Nanobody design against a DUF2283 protein from Corynebacterium aquilae

The target is a DUF2283 domain-containing protein from Corynebacterium aquilae, and the sequence used may cover only one domain of it.

Target sequence: MSFHVTQNTELDVAYIQLNSNPIAQSREIGQTLIVDVDKFDQAVGVELLSLSHIPLPEDIEKLAHVNKNDVAQLKMGLQTIQRSSVSSGSPTNRSRVDATTQTPTLDPC

The site centers on a set of target strands and their neighboring loops, where hydrophobic side chains mix with polar and acidic ones. The binder is a nanobody, numbered sequentially along its chain instead of by an antibody scheme.

Starting nanobody: QVQLVESGGGLVQAGGSLRLSCAASGSLLSILAEGWYRQAPGKQRELVAAILSNGRLYYADSVKGRFTLSRDNAKNTVYLQMNSLKPEDTAVYYCNVLQKREYWGQGTQVTVSS

A model of the two together, with the target as the first chain:
């Protein structure tokens, strides 16, 4: 429910949902990175409007506090998008994406 | 939780023009892109035009120079101005919003007669 990645490679965009808190405002760097935050300035989601330059987690942390429980998921979401962007037009061996959730509520898939 | 209301389709002769409108309502935060897809009989649905939340525009090669996408932020409405229409533009046109997930309108028929 809380963590989700949406990607549209034709439009060169992606969204990483970190949690389900209501969005209060958005903050941006340049024209391509937007971080949605809740009323407590905690990151809720990351909007990528260009997949040519995948941001580092540190770039996102400049715009908003990332909850400790969301940091690993943020890194995984960025890696997922990066791997999909690199392999989407390439006839290589099959890309593999692993997803891991942290305790206490769920075991790893 | 996004509702899309399309209008402006119809029958037009080749060389003519139509303007499609898509009004969005509901939970409109964090929209990444808004635009139009089309699907002709026997073909796959294709992206026609989109505008990103940062204002960047995309057009399919087949419509560049003939179609113009614009957005009225106050009305949450996206317009597709279609000029110099050709019979091959005949299709059902679907409004699309890309947010956390995709939302689709019900489609509006555009028919271009020769």
């Amino acid at each position: 429910m809380s963590f989700h990645v949406t990607q549209n490679t034709e439009l060169d965009v992606a969204y990483i949902q970190l949690n389900s808190n209501p969005i209060a405002q958005s903050r941006e760097i340049g024209q391509t990175l937007i971080v949605d935050v809740d009323k407590f300035d905690q990151a809720v989601g990351v909007e990528l409007l260009s997949l040519s330059h995948i941001p580092l987690p540190e770039d996102i942390e400049k715009l908003a506090h990332v909850n400790k429980n969301d940091v690993a998921q943020l890194k995984m979401g960025l890696q997922t998008i990066q791997r999909s962007s690199v392999s989407s037009g390439s006839p290589t061996n099959r890309s593999r994406v692993d997803a891991t959730t942290q305790t206490p509520t769920l075991d790893p898939c | 939780q996004v509702q899309l209301v399309e209008s402006g389709g119809g029958l037009v002769q080749a060389g003519g023009s139509l303007r499609l409108s898509c009004a969005a309502s509901g939970s409109l935060l964090s929209i990444l892109a808004e635009g139009w897809y089309r699907q002709a009989p026997g073909k796959q649905r294709e992206l026609v035009a989109a505008i990103l939340s940062n204002g960047r525009l995309y057009y399919a090669d087949s419509v560049k120079g003939r179609f113009t996408l614009s957005r009225d932020n106050a009305k949450n409405t996206v317009y597709l101005q279609m000029n110099s229409l050709k019979p091959e533009d005949t299709a059902v046109y679907y409004c699309n919003v890309l947010q956390k997930r995709e939302y689709w309108g019900q489609g509006t028929q555009v028919t271009v007669s020769s």

Every structure and outcome here is a computed prediction, with no experimental confirmation. Each trial edits the parent sequence, meaning the best design so far, and is compared with it.

At the start, the binder's CDR1 places Leu29 against target Ile23, bonds Ser30 to target Asp36, and rests Leu32 on target Val13, Ala14, Tyr15, Glu47 and Leu49. Framework Leu47 and the CDR2 residues Ala50 and Tyr58 surround target Leu11. In CDR3, Leu98 meets target Asn8, while the backbone of Lys100 forms a hydrogen bond with target Thr6.

Trial 1. The thing to know about S30T + E102L is that it is predicted to weaken the interaction with the target. In CDR1, Thr30 loses serine's hydrogen bond to target Asp36 and only grazes Ile23. In CDR3, Glu102 lightly touches target Asn8, whereas leucine finds no lasting partner. Binder Leu32 also slips off target Val13 and Ala14. The added methyl at position 30 may crowd CDR1, though either edit could be responsible. Neither is kept.

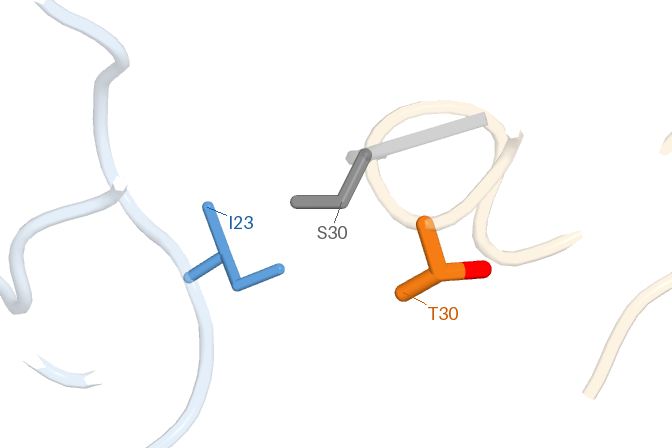
S30T near target Ile23, with the old binder laid onto the new pose; old side chains are gray, new ones orange and target residues blue. Throughout, dashed lines are the polar contacts of just the one model drawn; the text goes by what most predictions agree on, which may be fewer bonds.

Trial 2. Bottom line on L32F + R56Y: improved predicted binding. Phe32 covers the same target patch as leucine. In CDR2, Arg56 gives up hydrogen bonds to the backbone of target Leu11 and Leu49, and tyrosine instead lies against Arg94 and Arg96 near the target's C-terminus. The pose shifts, bringing binder Arg101 against target His4 and into a hydrogen bond with Gln17. An aromatic ring is plausibly a better neighbor for arginines than another positive charge, but the edits are not separated here. Both enter the parent sequence.

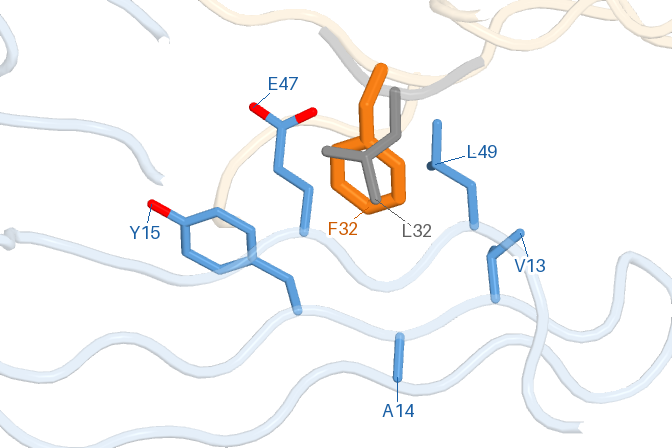
L32F among target Val13, Ala14, Tyr15, Glu47 and Leu49, with the old binder laid onto the new pose.

Trial 3. Annotation for the binder: L28V + A50L + K100L makes it bind the target far worse in the model. The complex can no longer be placed with confidence, so there are no new contacts to interpret. In the parent sequence, Leu28 has no stable target partner, Ala50 sits against target Leu11, and Lys100 meets Thr6 and Tyr15. A leucine at position 50 might overfill the space beside Leu11, but that is only a guess among three edits. All are dropped.

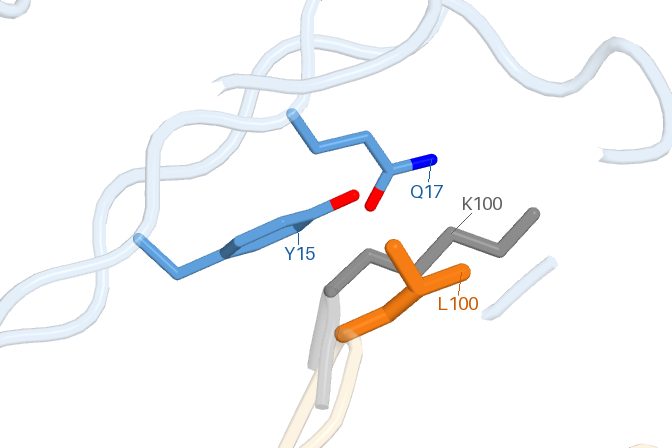
K100L with target Tyr15 and Gln17.

Trial 4. Under E34D + S53T, the predicted affinity of this binder moves sharply downward. Binder position 34 makes no persistent target contact as either acid. Thr53 in CDR2, like the serine before it, just brushes target Ile34, Glu47 and Leu49. The pose shifts, but the contacts do not explain so large a loss. The parent sequence stands.

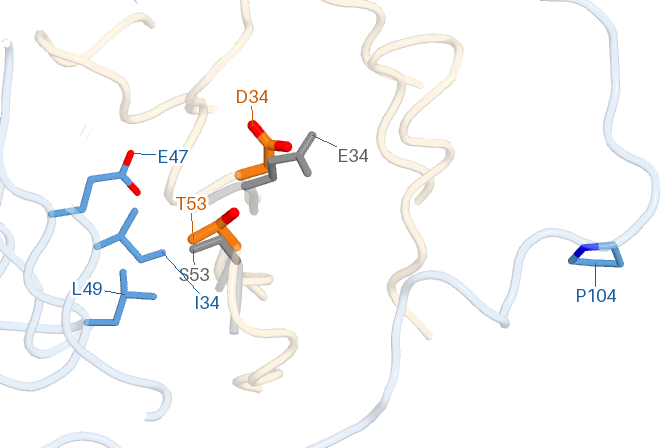
S53T and E34D with target Ile34, Glu47, Leu49 and Pro104.

Trial 5. In this model, L29Y + Y58L appears to leave the binder worse at binding the target. Tyr29 keeps target Ile23 but loses Ala24. In CDR2, Tyr58 spans target Leu11, Pro91 and Asn93, while its leucine replacement reaches only Arg94. Binder Leu47 also leaves target Glu10, and the Arg101 bond to target Gln17 disappears. Removing a broad ring from beside Leu11 is a plausible cost, although Tyr29 may contribute. Both edits are discarded.

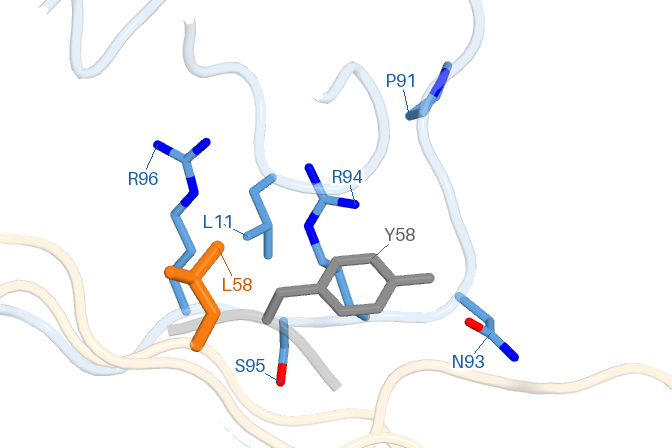
Y58L with target Leu11, Pro91, Asn93, Arg94, Ser95 and Arg96.

Trial 6. The thing to know about F32L + N54F is that it greatly weakens the modelled interaction with the target. Leu32 touches the same residues as phenylalanine. In CDR2, Phe54 spreads over target Glu28, Gln31, Ile34 and Leu49, but cannot make asparagine's hydrogen bond to the Gln31 backbone. The pose shifts, and despite new contacts from binder Ser30 and Ser53, Leu52 comes off target Val13 and Leu98 off target Asn8. The bulky ring may be levering the binder away from the strands. Neither edit is retained.

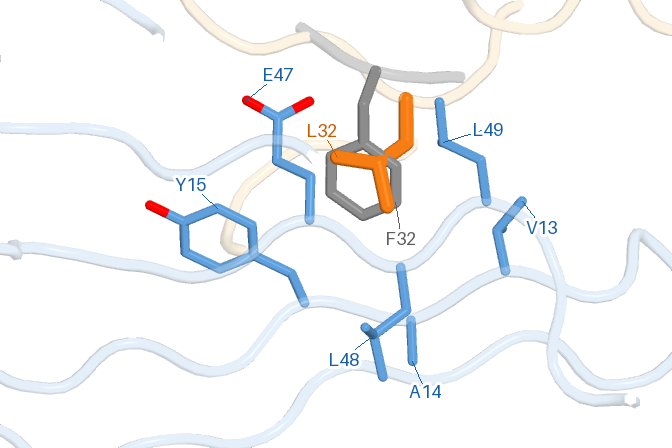
F32L with target Val13, Ala14, Tyr15, Glu47, Leu48 and Leu49.

Trial 7. Bottom line on F32M + L57S: predicted binding essentially unaffected. Flexible, hydrophobic Met32 covers the same patch as the ring. In CDR2, Ser57 loses leucine's packing against target Val97, and its backbone hydrogen bond moves from Ser95 to Val97. As the pose shifts, binder Tyr58 and Asp61 gain contacts near the target's C-terminus, while Leu47, Leu98 and Arg101 lose contacts on its N-terminal portion. These changes may offset one another. The parent sequence is unchanged.

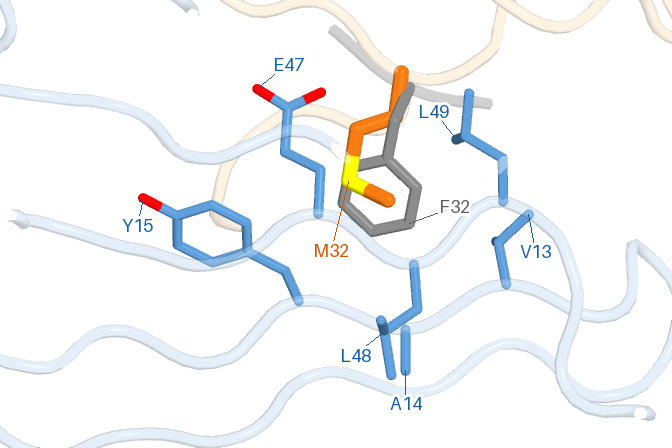
F32M with target Val13, Ala14, Tyr15, Glu47, Leu48 and Leu49.

Trial 8. Annotation for the binder: S30Q + L57N is expected to make it bind the target worse. Gln30 keeps serine's contact with target Ile23 and its hydrogen bond to Ser26, but now merely rests against Asp36. Asn57 loses both the backbone bond to target Ser95 and the contact with Val97. Binder Glu102 gains a bond to target Asn8, while Leu29 leaves target Ile23 and Leu47 leaves Glu10. A longer side chain at position 30 may displace CDR1, though the losses at position 57 could matter too. The pair is set aside.

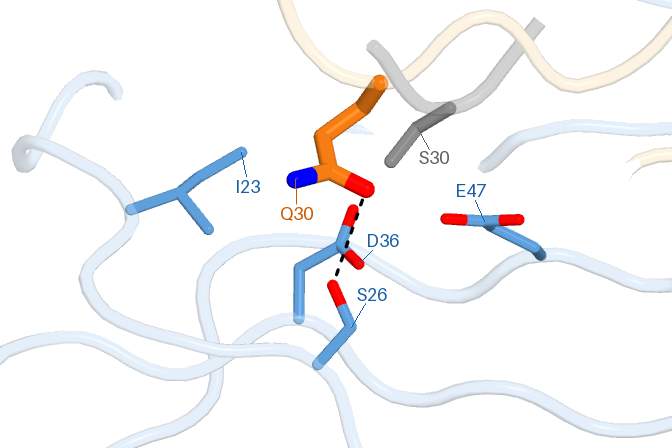
S30Q with target Ile23, Ser26, Asp36 and Glu47.

Trial 9. Under L29F, the computed affinity of this binder hardly moves. The ring preserves leucine's contacts with target Ile23 and Ala24 and extends to Gln25, and binder Glu102 gains a hydrogen bond to target Asn8. This part of the site seems to accept extra bulk without rewarding it. Leu29 stays.

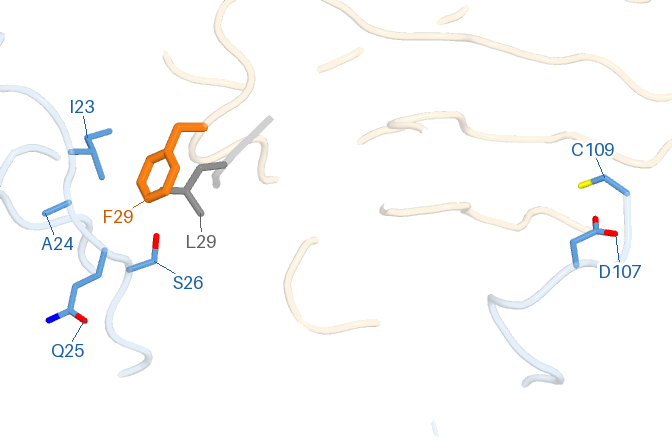
L29F with target Ile23, Ala24, Gln25, Ser26, Asp107 and Cys109.

Trial 10. In this model, S30G appears to leave the binder better at binding the target. Glycine surrenders the hydrogen bonds to target Ser26 and Asp36, remaining only loosely in touch with them and with Ile23 and Glu47. Elsewhere, binder Tyr58 meets target Arg94, and Asp61 settles against target Asn93 with a backbone hydrogen bond. This lone edit shows that the model does not need serine's bonds. Extra room or backbone freedom probably helps CDR1 settle, consistent with the poorer designs carrying threonine or glutamine here. Gly30 joins the parent sequence.

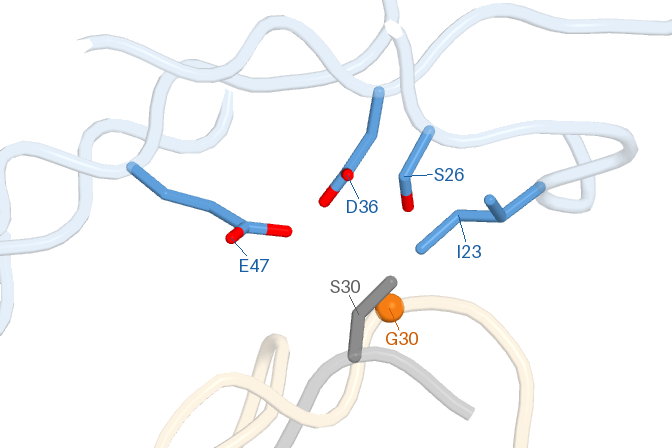
S30G with target Ile23, Ser26, Asp36 and Glu47.

Trial 11. The thing to know about G55T + Y56F is that it weakens the predicted interaction with the target. Phe56 retains tyrosine's current contacts with target Thr32 and Arg96, and position 55 stays at the fringe of the interface. However, neighboring Asn54 loses its bond to the target Gln31 backbone and its contact with Leu49, and binder Tyr58 leaves target Arg96. Gains at binder Leu52, Lys100 and Arg101 do not compensate. Branched threonine may distort a CDR2 turn suited to glycine, although the missing tyrosine hydroxyl could also count. Neither edit goes forward.

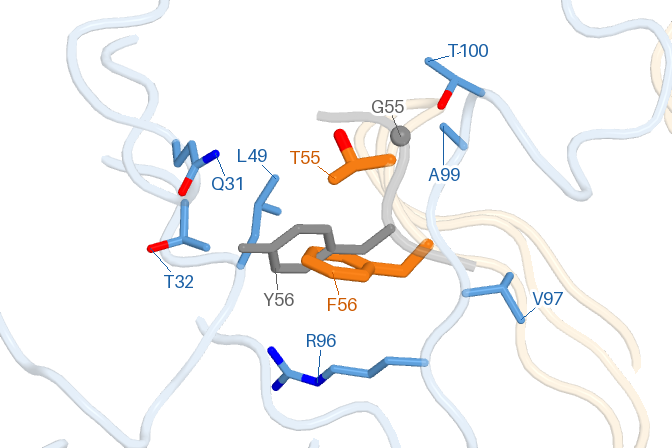
Y56F and G55T with target Gln31, Thr32, Leu49, Arg96, Val97, Ala99 and Thr100.

Trial 12. Bottom line on L29P: modelled binding about the same. Proline keeps target Ile23 and lets go of Ala24. Together with L29F, this suggests that position 29 tolerates quite different nonpolar shapes. The parent sequence keeps leucine.

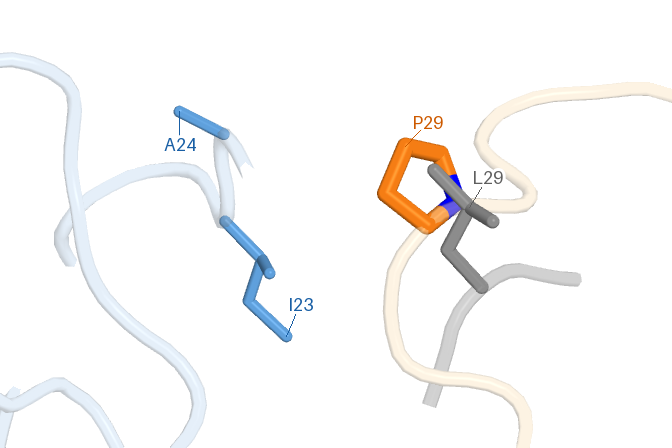
L29P with target Ile23 and Ala24.

Trial 13. Annotation for the binder: F32L makes it bind the target about as well as before, by prediction. Leucine retains target Val13, Tyr15, Glu47 and Leu49 and adds Ala14. The pose shifts, and binder Leu57, Tyr58 and Tyr59 lose contacts with target Val97, Arg96 and Ser95, respectively, at little apparent cost. The near equivalence of leucine and phenylalanine points toward R56Y for the gain in trial 2 and N54F for the loss in trial 6, though the background now includes Gly30. Phe32 remains in the parent sequence.

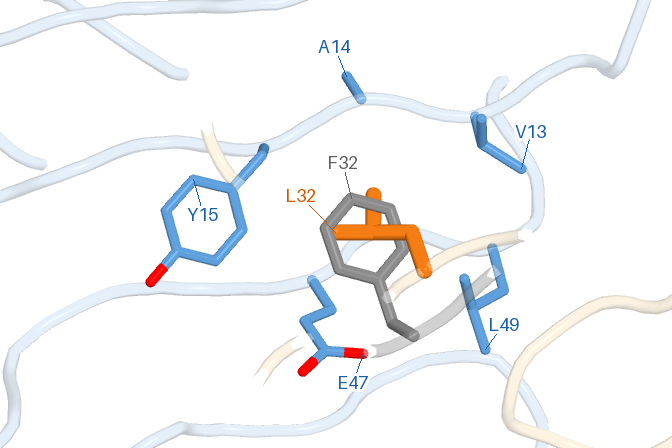
F32L with target Val13, Ala14, Tyr15, Glu47 and Leu49.

Trial 14. Under F32A + K100A + R101Y, the predicted affinity of this binder moves upward. Ala32 keeps only target Glu47. Ala100 loses lysine's contact with target Ile23 and its bond to the Asn21 backbone, but keeps Tyr15, adds Gln17 and restores the backbone hydrogen bond to Thr6. Tyr101 lies against target His4, where Arg101 has no lasting contact in this parent sequence. In the shifted pose, binder Leu98 gains target Thr6 and Val13, while Leu57 and Asp61 lose contacts near the target's C-terminus. Smaller side chains may let CDR3 sit closer to the strands, but no single edit can take the credit. All three are carried forward.

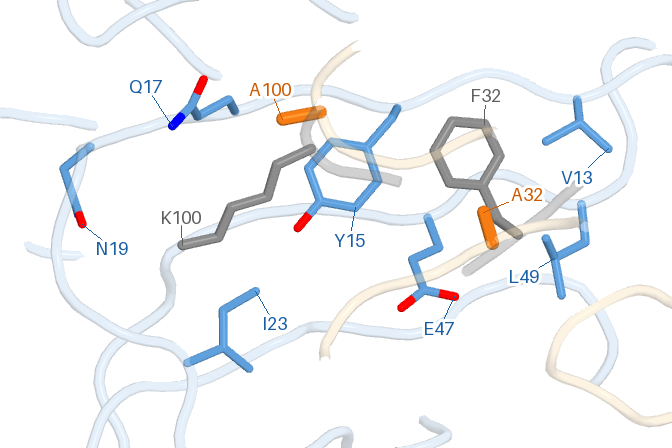
K100A and F32A with target Val13, Tyr15, Gln17, Asn19, Ile23, Glu47 and Leu49.

Trial 15. In this model, Y56K + L98W appears to leave the binder much worse at binding the target. Tyr56 only skims target Val97 and Gln102, and lysine loses even that. Trp98 keeps leucine's partners, target Thr6, Asn8 and Val13, and adds Gln7, Ala14 and Tyr15. The pose shifts: binder Gln99 takes over the backbone bond to target Thr6, and Ala100 bonds to His4 instead. The large indole may push CDR3 out of register, and a positive charge at position 56 may also be unhelpful. Both edits are dropped.

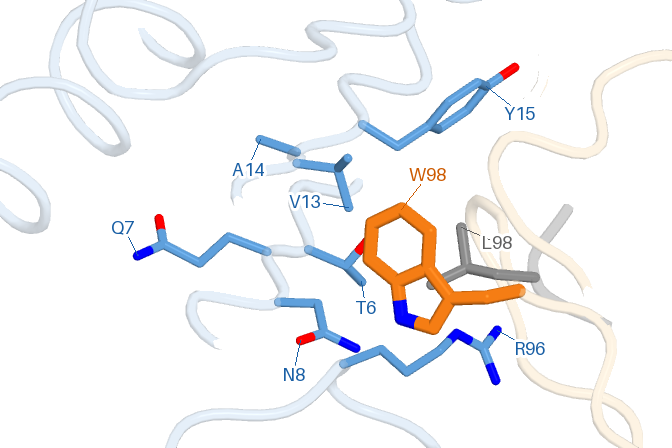
L98W with target Thr6, Gln7, Asn8, Val13, Ala14, Tyr15 and Arg96, with the old binder laid onto the new pose.

Trial 16. The thing to know about I31L + L98T + Y101R is that it is predicted to weaken the interaction with the target severely. Binder position 31 just grazes target Glu47 either way. Thr98 holds target Val13 but loses Thr6 and Asn8. Arg101 keeps the contact with target His4 and adds a hydrogen bond to it, and the pose shifts. Underfilling the space at position 98 is a reasonable explanation, but the other edits cannot be excluded. None is kept.

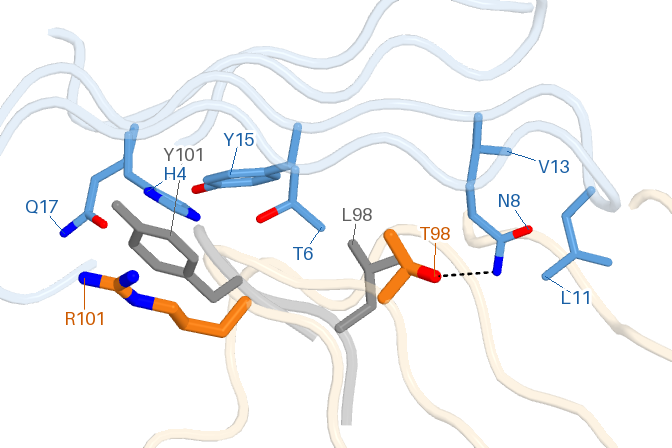
L98T and Y101R with target His4, Thr6, Asn8, Leu11, Val13, Tyr15 and Gln17.

The best design overall comes from trial 14 and differs from the start by S30G + L32A + R56Y + K100A + R101Y. It is predicted to bind far better than the starting nanobody, and its interface is modelled with confidence.

Final nanobody: QVQLVESGGGLVQAGGSLRLSCAASGSLLGIAAEGWYRQAPGKQRELVAAILSNGYLYYADSVKGRFTLSRDNAKNTVYLQMNSLKPEDTAVYYCNVLQAYEYWGQGTQVTVSS

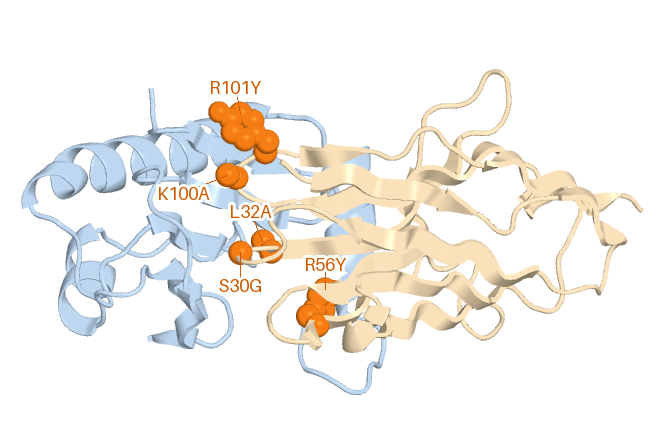
The whole final complex, with the target pale blue, the binder pale orange and side chains that differ from the start as orange spheres.

The predictions favor a binder whose CDR3 lies close against the target's N-terminal strands. That means a medium-sized hydrophobe, Leu98, over target Thr6, Asn8 and Val13, and a small Ala100 beside Tyr15 and Gln17 with its backbone bonded to Thr6. Aromatic Tyr101 meets target His4, while polar Tyr37 and Glu102 form hydrogen bonds with target Asn8. Nonpolar binder residues Leu47, Ala50 and Leu52 cover target Leu11 and Val13. Small polar ones hold the other side, with Ser53 bonded to target Glu47 and Asn54 to the Gln31 backbone.

In the binder's CDR1, the predictions favor glycine at position 30, the only gain traced to a single edit. They accept varied nonpolar shapes at position 29 and allow alanine at 32 alongside the CDR3 edits. In CDR2 they lean toward keeping Gly55, Tyr56 and Tyr58, although contacts with the target's C-terminal stretch vary from pose to pose.

The predictions disfavor designs with larger side chains at binder positions 30, 50, 53, 54 or 55, with Asp34, or with tryptophan or threonine at 98. Each of those warnings comes from combined edits and remains provisional. Across these models, a close fit to the target's strands appears to matter more than how much surface any one side chain touches.